# Nanobody replacements against the putative cation transport regulator ChaB

Target, ChaB: MPYKDNASLPDAVQHVLPEHAQAIYREAFNHAWEEYKHASDRRGDQGREETAHKVAWSAVKQTYKKGDDDKWHPK

Starting nanobody (numbered sequentially, not by an antibody scheme): QVQLVESGGGLVQPGGSLRLSCAASGFTFSSSYMNWYRQVPGQGLEWVTSIDILGNKFYADSVKGRFTVSRDNPKSTVSLQMNSLKPEDTGVYYCMAQPYSSGGEKHWGQGTQVTVSS

Here is the predicted structure of the unmutated complex.
Amino acid sequence: MPYKDNASLPDAVQHVLPEHAQAIYREAFNHAWEEYKHASDRRGDQGREETAHKVAWSAVKQTYKKGDDDKWHPK
Amino acid sequence: QVQLVESGGGLVQPGGSLRLSCAASGFTFSSSYMNWYRQVPGQGLEWVTSIDILGNKFYADSVKGRFTVSRDNPKSTVSLQMNSLKPEDTGVYYCMAQPYSSGGEKHWGQGTQVTVSS
Repeated sequence: MPYKDNASLPDAVQHVLPEHAQAIYREAFNHAWEEYKHASDRRGDQGREETAHKVAWSAVKQTYKKGDDDKWHPK
Repeated sequence: QVQLVESGGGLVQPGGSLRLSCAASGFTFSSSYMNWYRQVPGQGLEWVTSIDILGNKFYADSVKGRFTVSRDNPKSTVSLQMNSLKPEDTGVYYCMAQPYSSGGEKHWGQGTQVTVSS
């Protein structure tokens, strides 16, 4: 169920992030998805999915920022 | 079952405005990326804009500054405000959802026609 490659990421992520930032997003999403497995089992997958996307963006933002050109660049 | 229904298309003069809406059901709307695509005559499917679960908005270069995407999570709707329309914006506009809980499968609406012509 985790994203197996960058091509399986949400289309928005693929369109706006450079390839390395896409990898950061994917790895952080996949890690958070597995880390939140047990909490999700009690409440379903909806909170798990939202949390994993939030964690993934947080990871990207540690090393990338949206520039004045609306593109994402390394800090 | 996932359902996406677009509305608000029509005929408008160059420089005019339209507002499209997409009503969504059958998935947790607030946790899904929502997308607008368009099929322009003589071209393939073109990504227009997306809005993520945090409300961050992303635009293709061709529409940036003219189009604004928004979402209303309580109403399970995503909207597209299109200003300063050009003839090259003519096409069928589709709403698309990619909830991860459905295996990342893309779910498409039926489309709504936008025609920009004098």

All structures and binding outcomes here were predicted by computation, and none was measured.

## CDR1 and the start of CDR2

The first mutant carried Tyr33→Leu in CDR1 and was predicted to be a far looser binder than the reference, at this point the starting nanobody. The tyrosine had lain against the target's Pro10, Ala12, Val13 and His53 and hydrogen-bonded to its Tyr25 and Trp57. With leucine, no reliable complex emerged. A shorter side chain without a hydroxyl presumably could not supply that combination of packing and polar anchoring.

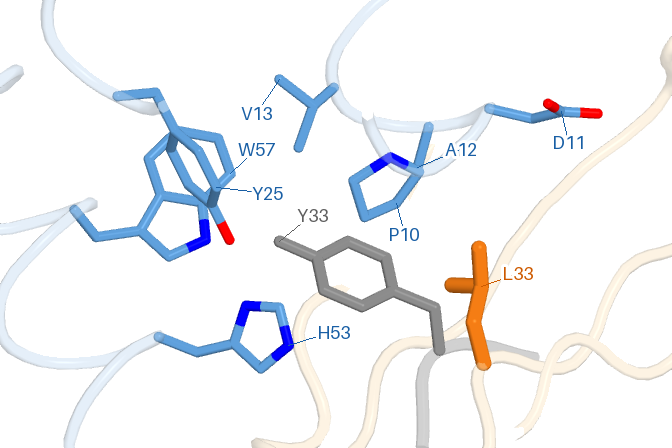
Tyr33→Leu near target Pro10, Ala12, Val13, Tyr25, His53 and Trp57, with the old side chain gray, the new one orange and target residues blue. In every panel, a dashed line is a polar contact in that particular model; only those that persist from model to model count as bonds in the text.

Where Ser50→Arg was made in CDR2, predicted affinity fell steeply. The small serine had sat against the target's Ala12, whereas the mutant could not be placed on the target with confidence. There was probably too little room for a long, charged side chain.

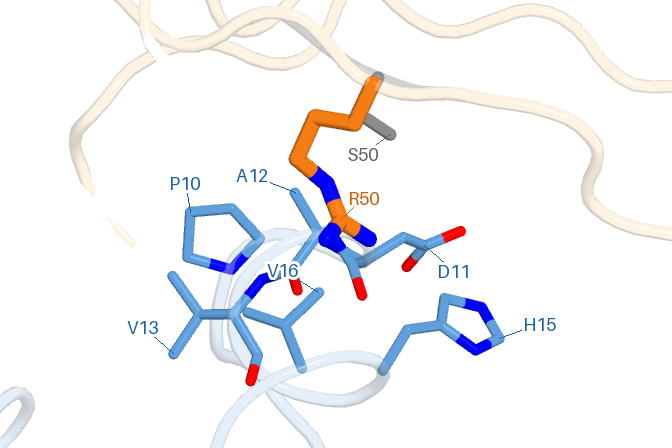
Ser50→Arg, laid onto the reference pose, near target Asp11, Ala12, Val13 and Val16.

The Thr28→Asp mutant, altered in CDR1, was modelled as binding about as tightly as the reference. Threonine had touched the target's Gln46, while aspartate found no consistent partner, so that contact appeared dispensable. Like every replacement that merely tied, this one was not carried forward.

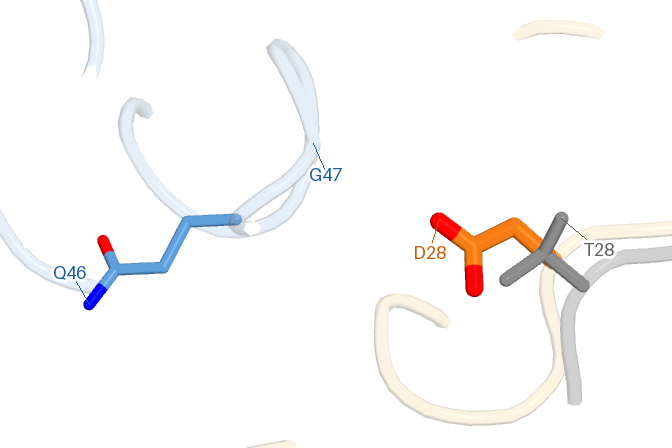
Thr28→Asp near target Gln46 and Gly47.

## Along CDR2

The Leu54→Gln mutant was expected to bind about as well as the reference. Both side chains rested against the target's Lys54, suggesting that a neutral polar group could lie along this lysine as comfortably as a hydrocarbon.

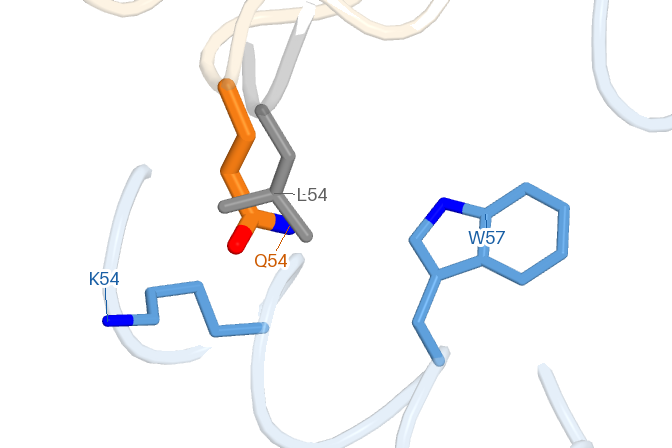
Leu54→Gln near target Lys54 and Trp57.

Once Phe58→Met was introduced, the computed interaction kept essentially the same strength. The ring had covered the target's Ala12, Val16 and Trp57, and methionine retained only the first two, while the binder's framework Tyr37 gained a hydrogen bond to target His15. An aromatic ring did not seem necessary here.

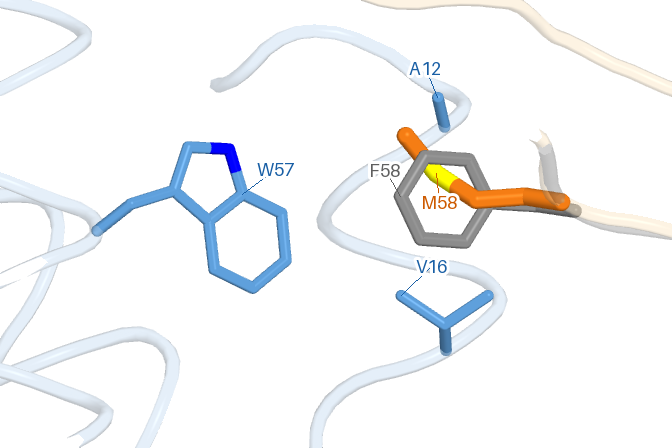
Phe58→Met near target Ala12, Val16 and Trp57.

After Lys57→Tyr, predicted binding was about unchanged. Lysine and tyrosine each only grazed the target's Lys66, which probably explains why trading a positive charge for a ring mattered so little.

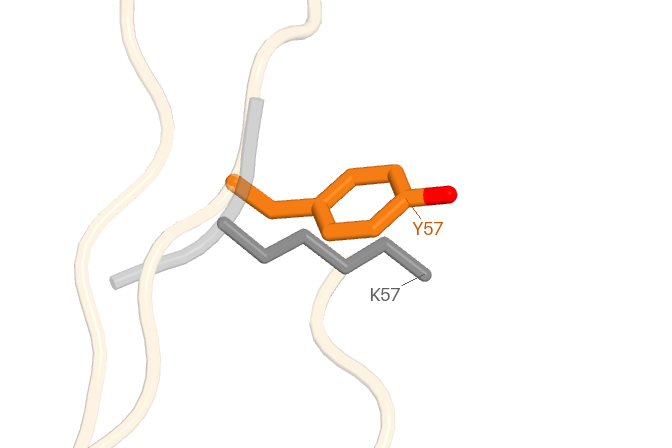
Lys57→Tyr, with no target residue close enough to be drawn.

## CDR3 and CDR1

With Tyr100→Phe in CDR3, the nanobody was predicted to be about as tight a binder as the reference. Tyrosine had packed against the target's Met1, Pro2, Tyr3, Phe29, Trp33 and Glu49 and hydrogen-bonded to the Met1 backbone. Phenylalanine lost that bond and the Pro2 contact but kept the rest, including a bond from its own backbone to Glu49. The hydroxyl apparently contributed little.

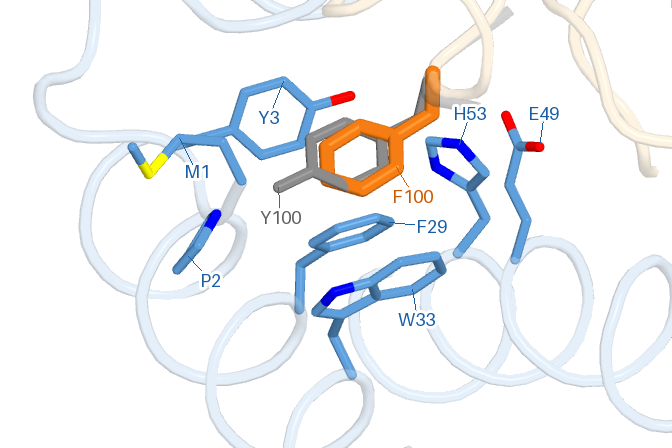
Tyr100→Phe among target Met1, Pro2, Tyr3, Phe29, Trp33 and Glu49.

Where Thr28→Ser was made, modelled affinity was preserved. Serine met the target's Gln46 as threonine had, and elsewhere the binder's Phe58 came away from target Ala12. Together with the aspartate mutant, this marked position 28 as tolerant.

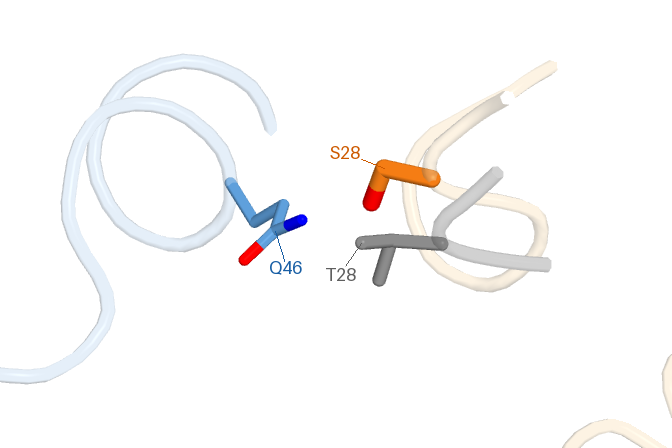
Thr28→Ser beside target Gln46.

The Tyr33→Ile mutant was computed to bind less tightly than the reference. Isoleucine reached only the target's Pro10, giving up the packing on Ala12, Val13 and His53 and the hydrogen bonds to Tyr25 and Trp57. The binder's Phe58 also left target Ala12, and a new bond from binder Tyr37 to target His15 evidently did not compensate. Why isoleucine cost less than leucine was unclear, but neither substituted for the phenol.

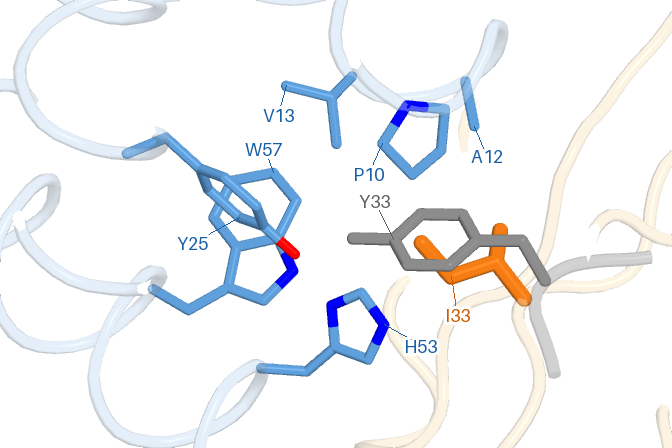
Tyr33→Ile near target Pro10, Ala12, Val13, Tyr25, His53 and Trp57.

The Tyr100→Arg mutant was predicted to bind better and became the reference. Arginine gave up the tyrosine's contacts with target Met1, Pro2 and Phe29, but still packed on Tyr3, Trp33 and Glu49, adding a hydrogen bond to Tyr3 and a salt bridge to Glu49. The binder's framework Lys64 also gained a bond to the backbone of target Asp68. A flat, positive guanidinium group plausibly suits a site with aromatic walls and a neighbouring acid, offering a charge that neither tyrosine nor phenylalanine could.

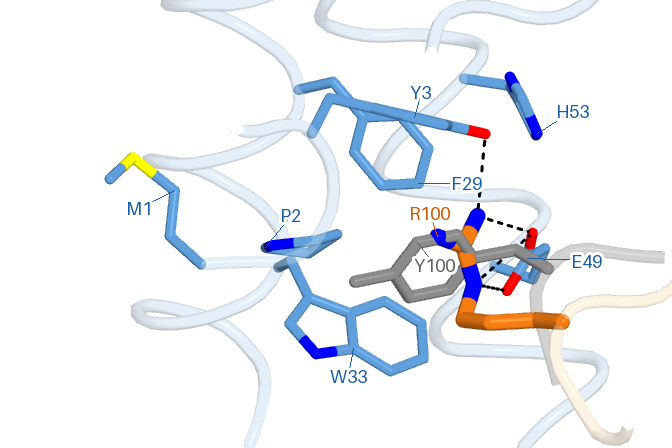
Tyr100→Arg among target Tyr3, Phe29, Trp33 and Glu49.

## The surface around target Ala12 and its margin

Once Ser50→Leu was introduced into the Arg100 reference, the predicted interaction weakened sharply. Leucine touched the target's Ala12 as serine had, but the surroundings shifted. The binder's Phe58 exchanged target Trp57 for Lys66, its Gln98 met target Pro10, and its Arg100 lost the salt bridge to target Glu49. The added bulk may have disturbed how the whole nanobody sat.

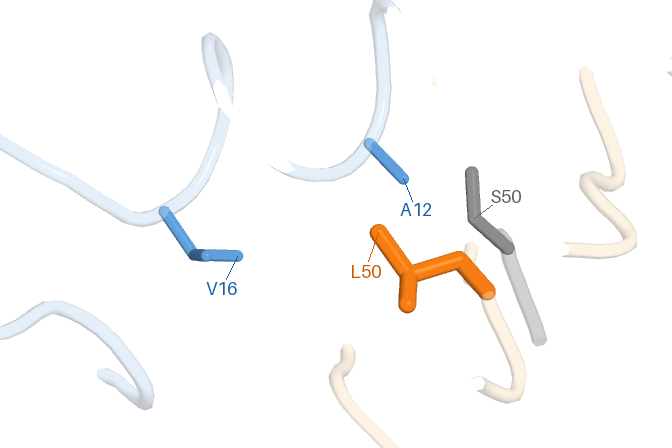
Ser50→Leu near target Ala12 and Val16.

After Lys57→Arg, computed binding stayed about the same. Arginine brushed the target's Asp70 as well as Lys66, but formed no salt bridge. As with tyrosine, this CDR2 position seemed too peripheral to matter.

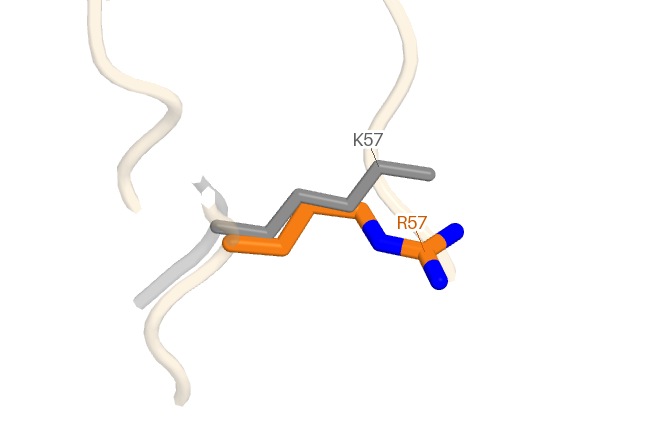
Lys57→Arg, with no target residue near enough to appear.

With Tyr33→Arg, the nanobody was predicted to be a much looser binder than the reference. The tyrosine there had packed on target Pro10, Ala12, Val13 and His53 and bonded to Tyr25, whereas arginine yielded no trustworthy binding arrangement. Length and hydrogen-bonding capacity were apparently not enough. Taken with leucine and isoleucine, this suggested that the largely nonpolar site needed the tyrosine's particular shape and chemistry.

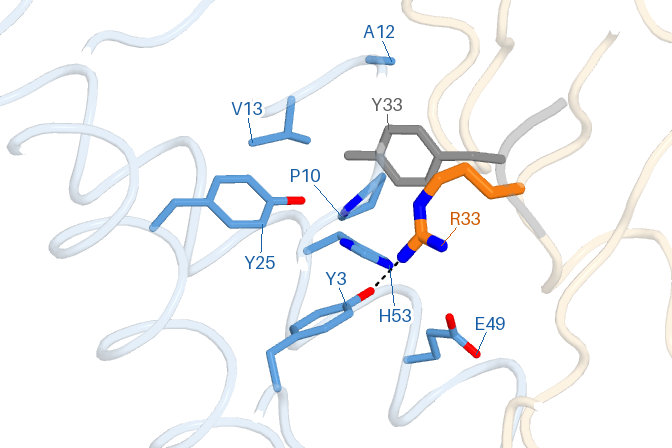
Tyr33→Arg near target Pro10, Ala12, Val13, Tyr25 and His53.

## CDR2 and the target surface around His53 and Trp57

Where Leu54→Phe was made, predicted affinity climbed, and this mutant, still carrying Arg100, became the reference. Leucine had contacted the target's Glu50 and Lys54. Phenylalanine left Glu50 and spread across His53, Lys54 and Trp57. The ring probably gained by reaching aromatic neighbours on the helix that leucine and glutamine had not.

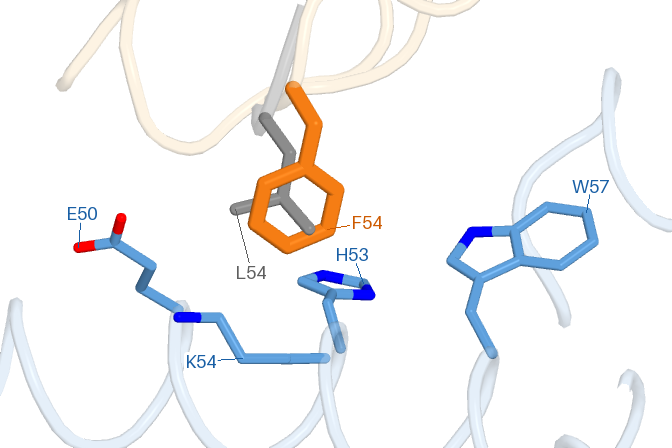
Leu54→Phe near target Glu50, His53, Lys54 and Trp57.

The Phe58→Ser mutant was modelled as binding about as tightly as the new reference. The ring's packing on target Val16 and Trp57 shrank to a glancing touch on Val16. Elsewhere, binder Ser31 gained a bond to the backbone of target Gln46, and binder Phe54 left target His53. The binder's Arg100 met target Pro2 but lost its bonds to Tyr3 and Glu49. These contacts did not readily explain the tie, though it agreed with the earlier tolerance of methionine.

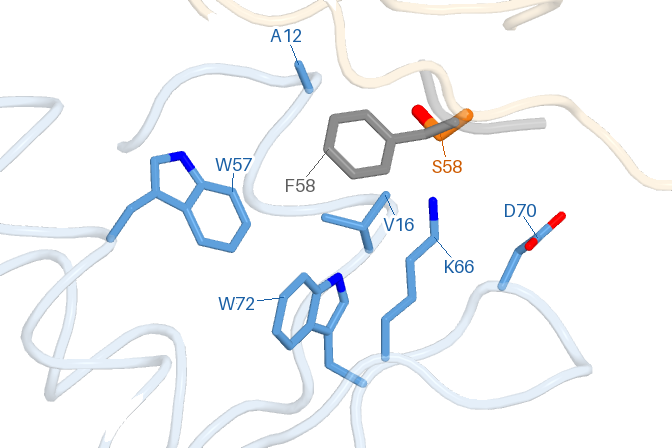
Phe58→Ser near target Ala12, Val16 and Trp57.

The Ser50→Thr mutant was expected to bind far worse than the reference. Threonine still touched the target's Ala12, and binder Ser30 even gained a hydrogen bond to target Gln46, so the contacts did not account for the drop. Since arginine, leucine and threonine are all larger than serine, the simplest inference was a space too tight for even an extra methyl group.

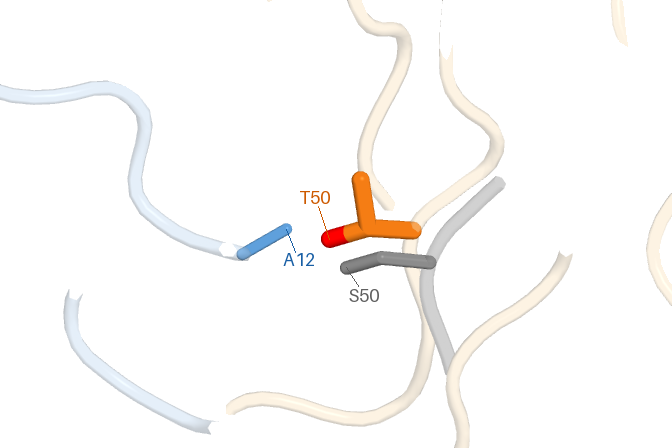
Ser50→Thr beside target Ala12.

Once Ile53→Ser was introduced, the modelled interaction persisted at about the same strength. Isoleucine had packed on the target's Glu50 and His53, while serine only skimmed Glu50. Binder Phe54 picked up target Glu50 and binder Tyr37 packed on target Asp11, perhaps compensating. The binder's Arg100 again traded its bonds to target Tyr3 and Glu49 for contact with Pro2, a warning against crediting arginine's advantage to the salt bridge alone.

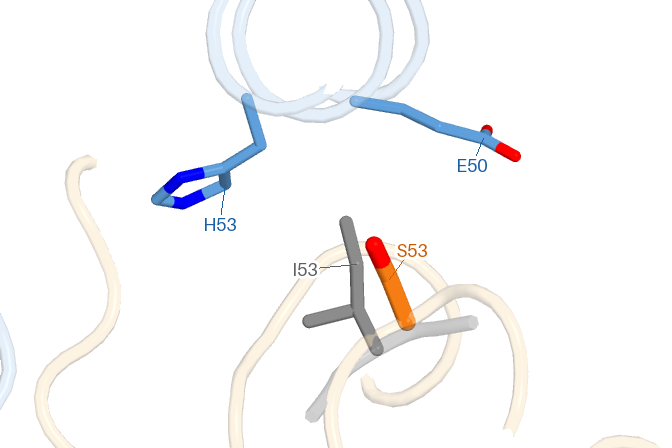
Ile53→Ser near target Glu50 and His53.

After Phe54→Asp, predicted binding improved, and the mutant became the reference, with Arg100 retained. The ring's packing on target His53, Lys54 and Trp57 gave way to a salt bridge with Lys54. The neighbouring binder Asp52 now packed on and hydrogen-bonded to target His53, while binder Arg100 gained target Pro2 and lost its packing on Tyr3 and Glu49. Position 54 thus seemed to offer two ways to gain, broader packing or charge pairing, with the latter ahead. Neutral glutamine had provided neither.

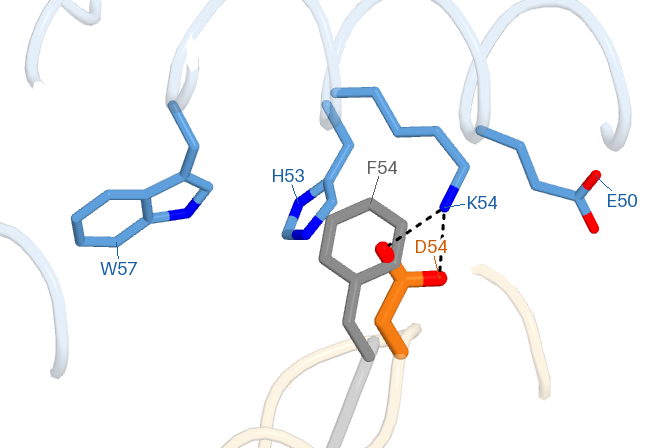
Phe54→Asp near target His53, Lys54 and Trp57.

## CDR3 beside the target's N-terminus

With Gly104→Leu, the nanobody was predicted to be a looser binder than the reference. Glycine had made no lasting contact, whereas leucine packed on the target's Tyr3. Binder Arg100 gained contacts with target Tyr3 and the Pro2 backbone, and binder Asp54 packed on target Lys54. However, binder Asp52 lost its hold on target His53, and binder Gln98 lost its bond to the backbone of target Asp11. Glycine may have allowed a loop shape that leucine strained, at a cost exceeding the value of the new packing.

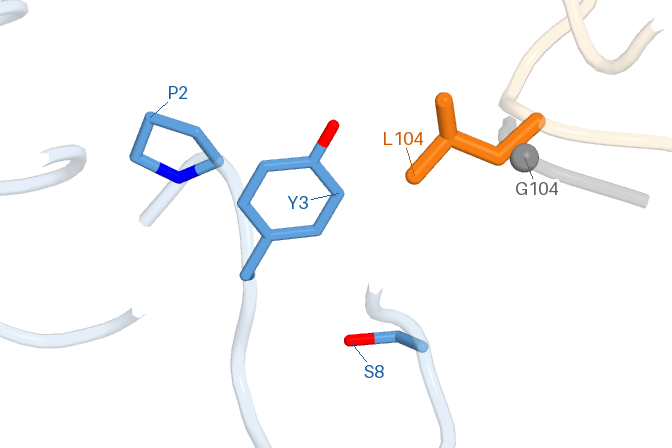
Gly104→Leu near target Pro2, Tyr3 and Ser8.

## What ChaB asks of a binder

The best design overall combined Tyr100→Arg with aspartate at position 54, reached by way of phenylalanine. It was predicted to bind far better than the starting nanobody, through a confidently modelled interface.

Final nanobody: QVQLVESGGGLVQPGGSLRLSCAASGFTFSSSYMNWYRQVPGQGLEWVTSIDIDGNKFYADSVKGRFTVSRDNPKSTVSLQMNSLKPEDTGVYYCMAQPRSSGGEKHWGQGTQVTVSS

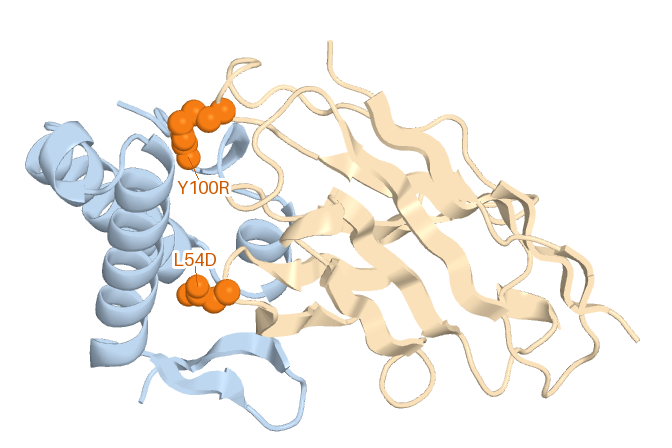
The final complex, with the target pale blue, the binder pale orange and the side chains that differ from the start as orange spheres.

The predictions favored keeping the binder's Tyr33 and Ser50, which both met target Ala12. Tyrosine supplied a ring for the surface formed by target Pro10, Ala12, Val13 and His53, with hydrogen bonds to Tyr25 and Trp57. Serine appeared to fit where nothing larger would.

Around that core, they favored complementary charges. Arginine at binder position 100 lay against target Pro2, Phe29 and Trp33 and bonded to Tyr3 and Glu49. Aspartate at binder position 54 paired with target Lys54, with phenylalanine the runner-up.

The final model also held target Asp11 through binder Tyr37, Met96, Gln98 and Lys106, target His15 through Trp47, target His53 through Asp52, and target Asp70 through Lys64. None of these binder residues was replaced, so their importance remained untested. Binder positions 28, 53, 57 and 58 accepted the replacements tried without predicted gain or loss.

The predictions argued against aliphatic residues or arginine at binder position 33, any added bulk at 50, and leucine in place of Gly104, even though it added a contact with the target.